# Shaping a minibinder against a winged helix-turn-helix protein

The starting design is a minibinder of 79 residues, with three helices and a loop joining the second to the third. It sits against a winged helix-turn-helix domain-containing protein from Candidatus Marinimicrobia, or possibly one domain of that protein. All structures and outcomes here are computed predictions that no experiment has verified.

Target sequence: MSKMKITQCSQVLNHMLNFGGITSMQAFKAYGITRLSARIHDLEKAGFEISHEVVVQDDGIHYTRYKLKKEYSLGDYIKNRVAKELG

Starting design: QRRRRLRRARRIIERRLRRFAGRSARGSSRRRAAREAIREIRRALREIEEEDEEEDTEEEIKEYLEITVLGNLLARELA

Modelled complex:
Amino acid sequence: MSKMKITQCSQVLNHMLNFGGITSMQAFKAYGITRLSARIHDLEKAGFEISHEVVVQDDGIHYTRYKLKKEYSLGDYIKNRVAKELG
Amino acid sequence: QRRRRLRRARRIIERRLRRFAGRSARGSSRRRAAREAIREIRRALREIEEEDEEEDTEEEIKEYLEITVLGNLLARELA
Repeated sequence: MSKMKITQCSQVLNHMLNFGGITSMQAFKAYGITRLSARIHDLEKAGFEISHEVVVQDDGIHYTRYKLKKEYSLGDYIKNRVAKELG
Repeated sequence: QRRRRLRRARRIIERRLRRFAGRSARGSSRRRAAREAIREIRRALREIEEEDEEEDTEEEIKEYLEITVLGNLLARELA
């Protein structure tokens, strides 16, 4: 169970990094994830800032698209983690 | 413990990435370093996925996910 949860969190995270956002339909079709909101909660607990955008369809049905609020770059990672000395 | 293995793997990968922080290496050298780092990331995550653990700690989850981000960023270097 924990093994599946952590894997699903990484799948959701990668999807948002690669495609700019994720919805429950996308998570289910791509990864078999049935509880996207729970995985988003887990990611938020891990420190990822995620926007919850409600999209209303023409028929009045609505869904949430989740997006990372922060841009991630290798340059920033290297600057902050690898090039930073002790202190 | 899984957290210690993840942290060790990340340190090894970060040591390899110091070459990116210095003067730029040739393109083939940068791509080789990225591929090596991705290989190490995949090995570390696979080891975690293959372990039979009942529950992950919040710290293990965070470390796993930060390594996931690093792998994604490195894959963009190869694209």

Binder helix 3 makes most of the contacts, laying L65 and V69 against a hydrophobic patch that includes the target's L13 and F48. Helix 1 rests on the target's C-terminal helix, and the end of helix 2 reaches the target's K3. Each candidate is compared with the baseline, the best design so far.

## E14Y/D56I

Problem: What happens with E14Y in helix 1 and D56I in the loop?

Solution: Predicted binding is stronger. Binder E14 has a hydrogen bond to the target's Y77 and a salt bridge to R81; tyrosine gives these up and packs against the target's R81, V82, E85 and L86. Where the binder's D56 only grazes the target's I6, isoleucine packs against it. Both substitutions plausibly bury more nonpolar surface, though their shares cannot be separated. Both enter the baseline.

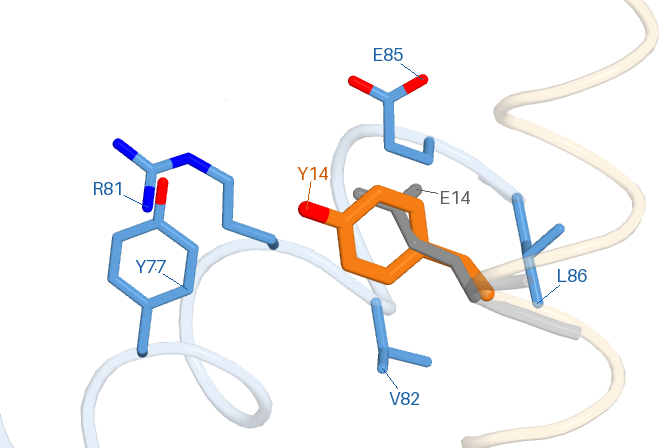
E14Y, with the old side chain in gray, the new in orange, and target residues Y77, R81, V82, E85 and L86 in blue. Each close-up shows one of several predicted models, with close polar atoms joined by dashes; a bond that most other predictions lack is treated as absent in the text.

## E51D

Problem: Does shortening an acidic loop side chain, E51D, make a difference?

Solution: It strengthens predicted binding. Glutamate has no lasting target contact, whereas D51 forms a hydrogen bond involving backbone with the target's K3. The shorter side chain may seat the loop better while keeping negative charge near this lysine. The substitution is carried forward.

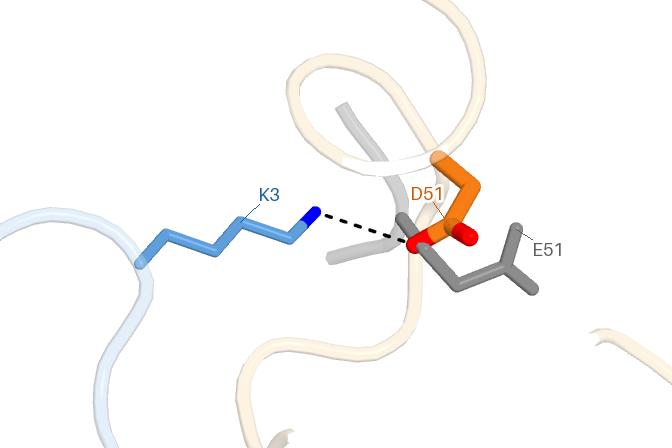
E51D beside the target's K3.

## E54P

Problem: How does the loop respond to a proline, E54P?

Solution: Binding is predicted to be stronger, and P54 joins the baseline. Glutamate brushes the target's K3, and proline only skims M1, S2 and K3, so direct contacts explain little. Proline restricts the backbone and may hold the loop in a useful shape.

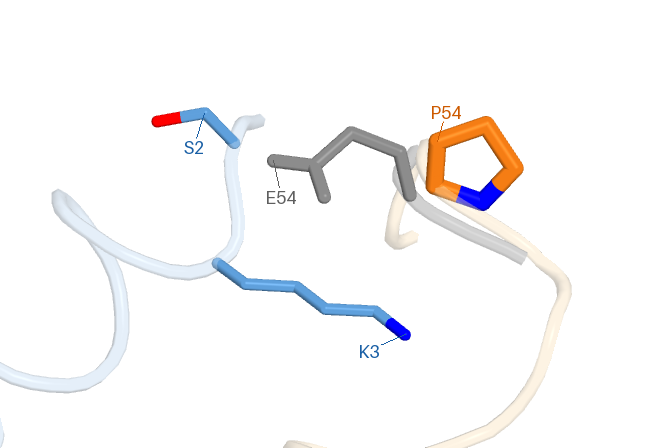
E54P near the target's S2 and K3.

## E49A

Problem: What follows from trimming a helix 2 side chain with E49A?

Solution: Predicted binding is essentially unchanged. In the baseline, E49 has only glancing contact with the target's K3 and T7, and alanine still grazes K3. The glutamate seems to contribute little, and the baseline stands.

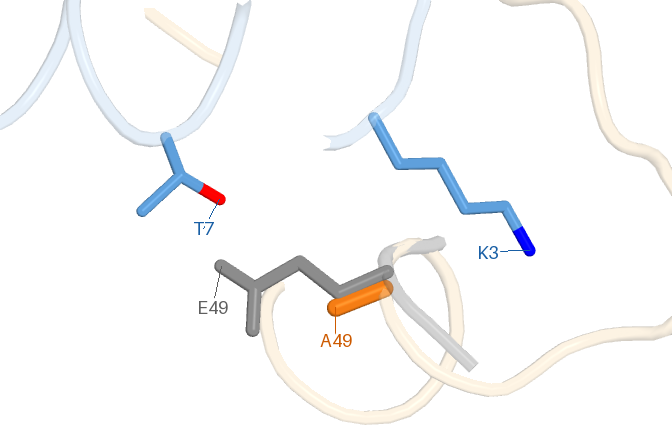
E49A with the target's K3 and T7.

## R11W/L17N

Problem: How does helix 1 fare with R11W/L17N?

Solution: The candidate has much weaker predicted binding and is dropped. Binder position 11 stays marginal to the target's E85 as either arginine or tryptophan. Binder position 17 still packs on the target's I78, but now presents a polar amide to a hydrocarbon side chain. That mismatch is a plausible cause, although the tryptophan may also contribute.

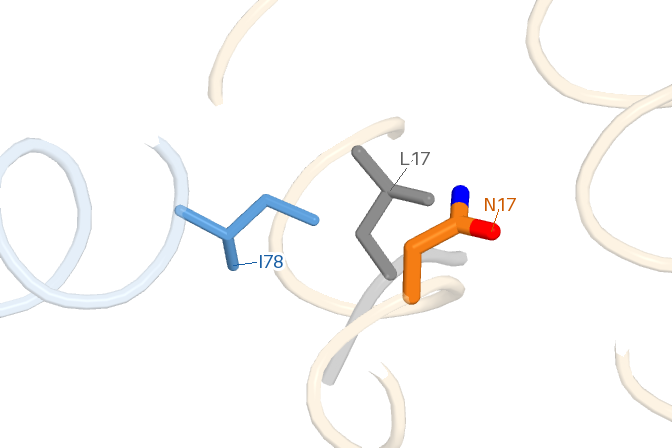
Binder substitution L17N against the target's I78.

## L65F

Problem: What does an aromatic ring do in helix 3, with L65F?

Solution: Predicted binding weakens, so leucine stays. Binder L65 fits among the target's C9, L13, L43 and F48. Phenylalanine keeps the others but trades L13 for A46, and the binder's I56 loses its backbone hydrogen bond to the target's M1. The pocket appears to suit a branched side chain better than a larger, flat one.

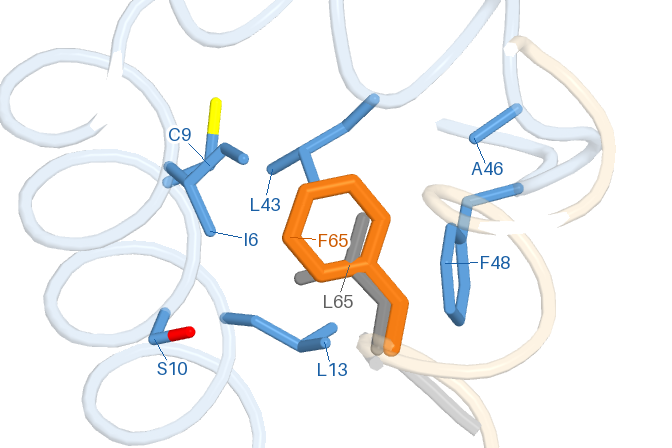
L65F among the target's I6, C9, S10, L13, L43, A46 and F48.

## E58Y/E77H

Problem: What if two helix 3 glutamates are replaced, as E58Y/E77H?

Solution: The model predicts far weaker binding, and neither is kept. Binder E58 forms a salt bridge with the target's K45, which tyrosine replaces with a hydrogen bond and packing. Binder H77 rests on the target's L74, as glutamate does. Losing the charge pair may matter, but the binder's I48 and D51 also lose bonds to the target's K3, and neither substitution is isolated.

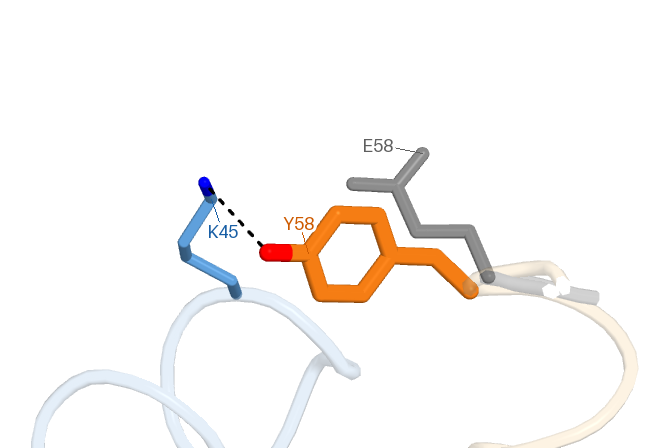
E58Y next to the target's K45.

## I56N

Problem: What comes of placing an amide in the loop with I56N?

Solution: Binding is predicted to be much weaker. Both residues form a backbone-to-backbone hydrogen bond with the target's M1. Isoleucine also packs on the target's K3 and I6, while asparagine offers a hydrogen bond to K3 instead. With no other substitution present, this suggests that nonpolar packing is worth more here. Isoleucine remains.

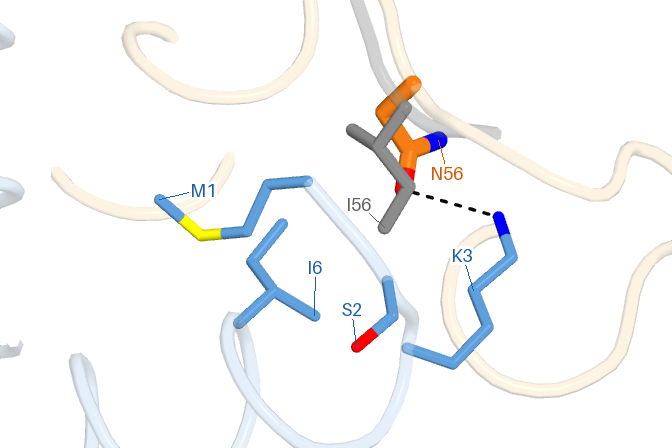
I56N with the target's M1, S2, K3 and I6.

## V69A

Problem: How does a smaller helix 3 residue, V69A, compare?

Solution: Predicted binding is far weaker, and valine is retained. Binder V69 packs against the target's L13, L17, F48, Y72 and Y77, whereas alanine only brushes L13, N14 and L17. Removing two methyl groups probably leaves a gap in the hydrophobic center. The binder's N72 also loses its hydrogen bond to the target's N14.

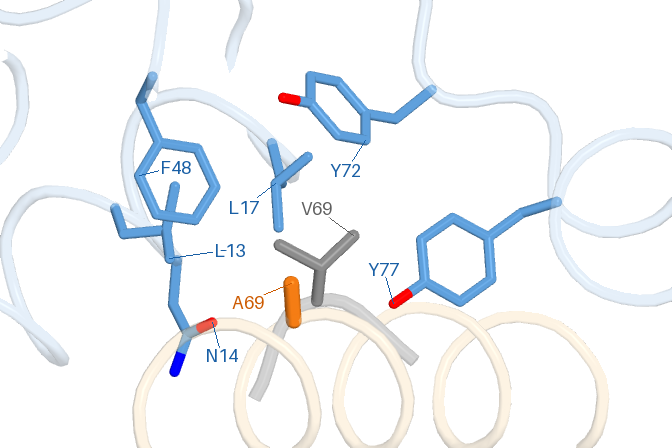
V69A amid the target's L13, N14, L17, F48, Y72 and Y77.

## K62E/L73F

Problem: What results from a charge reversal and a larger hydrophobe in helix 3, K62E/L73F?

Solution: The pair greatly weakens predicted binding and is discarded. Binder K62 packs on the target's A46, which glutamate scarcely reaches. Phenylalanine keeps leucine's contacts with the target's Y72, L74 and Y77 and adds L17 and S73, yet the binder's V69 loses contact with the target's F48. The ring may crowd its neighbors, though either substitution could be responsible.

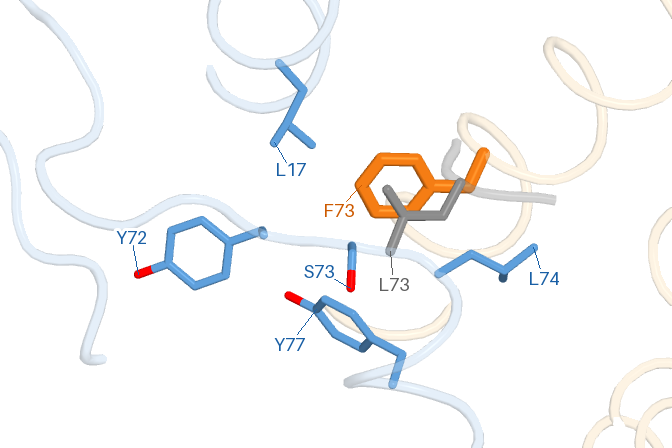
L73F with the target's L17, Y72, S73, L74 and Y77.

## Y14I/I56K

Problem: What happens when two earlier positions change again, as Y14I/I56K?

Solution: Weaker binding is predicted, leaving the baseline in place. Binder I14 packs on the target's R81 and E85, much as tyrosine does. Binder K56 keeps the backbone bond to the target's M1 but loses the packing on K3 and I6. This echoes I56N and points toward position 56, without excluding an effect from position 14.

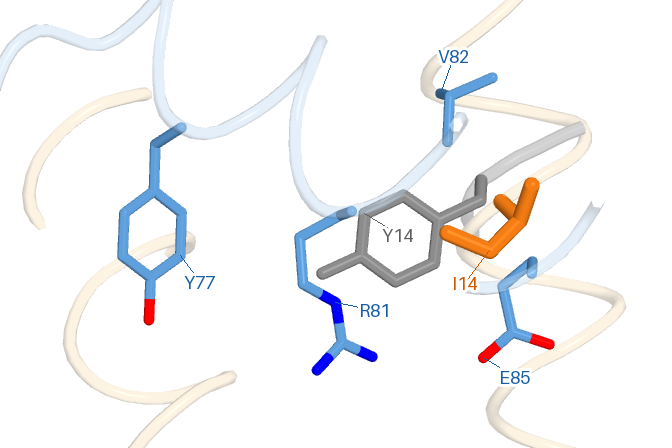
Y14I beside the target's Y77, R81, V82 and E85.

## E58R/R76L

Problem: How does helix 3 respond to gaining one arginine and losing another, E58R/R76L?

Solution: Predicted binding becomes much weaker, so neither is adopted. Binder R58 puts positive charge beside the target's K45, replacing a salt bridge with likely repulsion. Binder R76 hydrogen-bonds to the backbone of the target's L17; leucine's side chain cannot, and merely grazes the target's N18. Either loss could be costly.

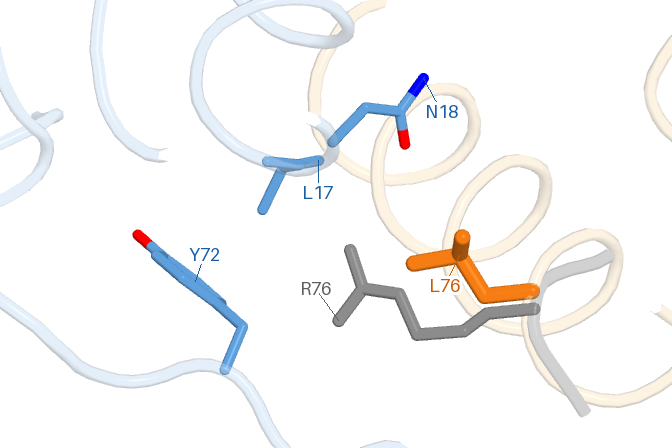
R76L near the target's L17, N18 and Y72.

## R2Y/K62I

Problem: What is the effect of R2Y in helix 1 together with K62I in helix 3?

Solution: Predicted binding is far weaker, and the candidate is set aside. In the baseline, binder R2 lies near the like-charged target K3, and binder K62 packs on the target's A46. The candidate cannot be placed reliably on the target, so there are no trustworthy new contacts to explain the result.

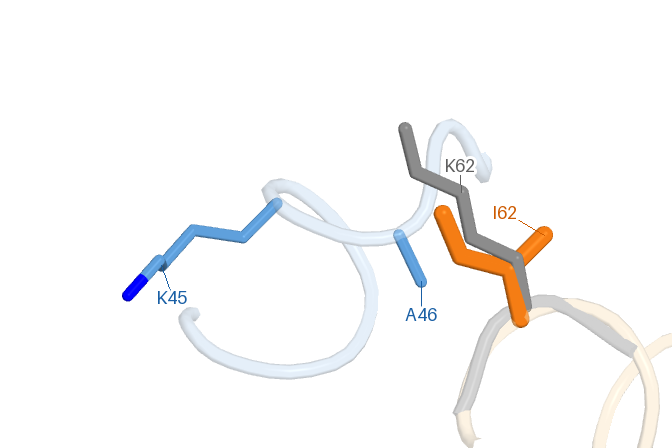
K62I with the target's K45 and A46.

## R76E

Problem: What does the charge reversal R76E do on its own?

Solution: It makes predicted binding much weaker. Glutamate cannot donate arginine's hydrogen bond to the backbone of the target's L17, and only brushes N18. As in the candidate with R76L, the binder's N72 also loses its bond to the target's N14. Arginine appears to secure this end of the helix, and it stays.

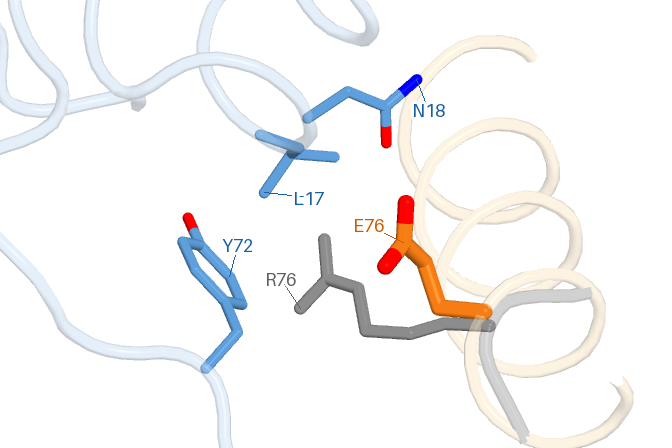
R76E near the target's L17, N18 and Y72.

## E53D/P54T

Problem: How do neighboring loop substitutions, E53D/P54T, fare?

Solution: The prediction is for weaker binding, and the baseline holds. Binder E53 has a hydrogen bond involving backbone with the target's K3, which aspartate hardly touches. Threonine lacks even proline's light contacts, and the binder's D51 loses its salt bridge to K3. Either substitution may have altered the loop's shape.

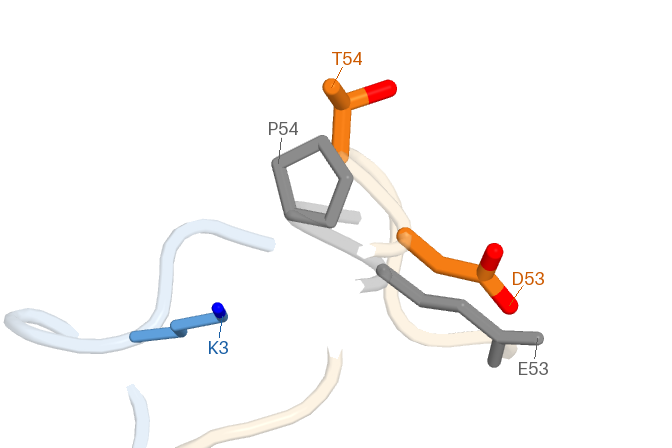
E53D/P54T beside the target's K3.

## I61T/I67F

Problem: What follows from I61T/I67F in helix 3?

Solution: Predicted binding is stronger, and both are kept. Binder T61 packs on the target's M1 and I6, as isoleucine does, and position 67 has no persistent target contact with either residue. The substituted positions therefore explain little directly. Binder T68 gains a hydrogen bond to the target's S10 and packing on L13, suggesting a small shift of the helix that could come from either substitution.

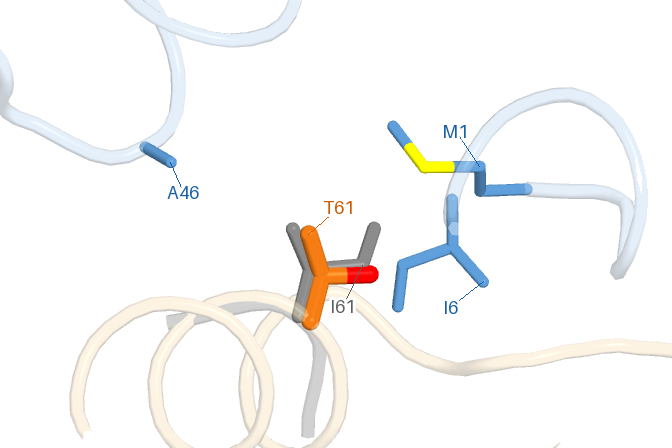
I61T with the target's M1, I6 and A46.

## What the target wants

The best design overall carries E14Y/E51D/E54P/D56I/I61T/I67F. Its interface is confidently modelled, and its predicted binding is far stronger than the starting design's.

Final design: QRRRRLRRARRIIYRRLRRFAGRSARGSSRRRAAREAIREIRRALREIEEDDEPEITEEETKEYLEFTVLGNLLARELA

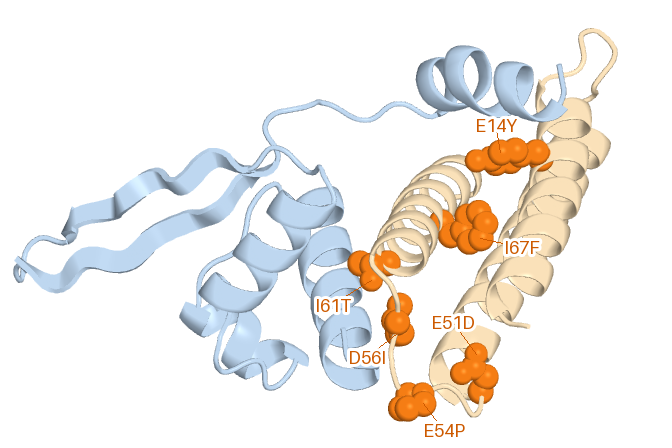
The final complex, with the target in pale blue, the binder in pale orange, and side chains that differ from the start as orange spheres.

The predictions favor closely fitted aliphatic residues on helix 3: leucine at binder position 65 and valine at 69 for the patch around the target's L13 and F48, with leucine at 73 beside them. Around this center, they favor binder R76 for bonding to the target's backbone, supported by hydrogen bonds from binder T68 and N72. Less certainly, they favor an acid at 58 facing the target's K45, and binder Y14 and L17 against the target's C-terminal helix.

In the loop, they favor isoleucine at 56 against the target's I6, aspartate at 51 near its K3, and proline at 54. They argue against a polar residue at 56, phenylalanine at 65, alanine at 69, and replacing the hydrogen-bond donor at 76.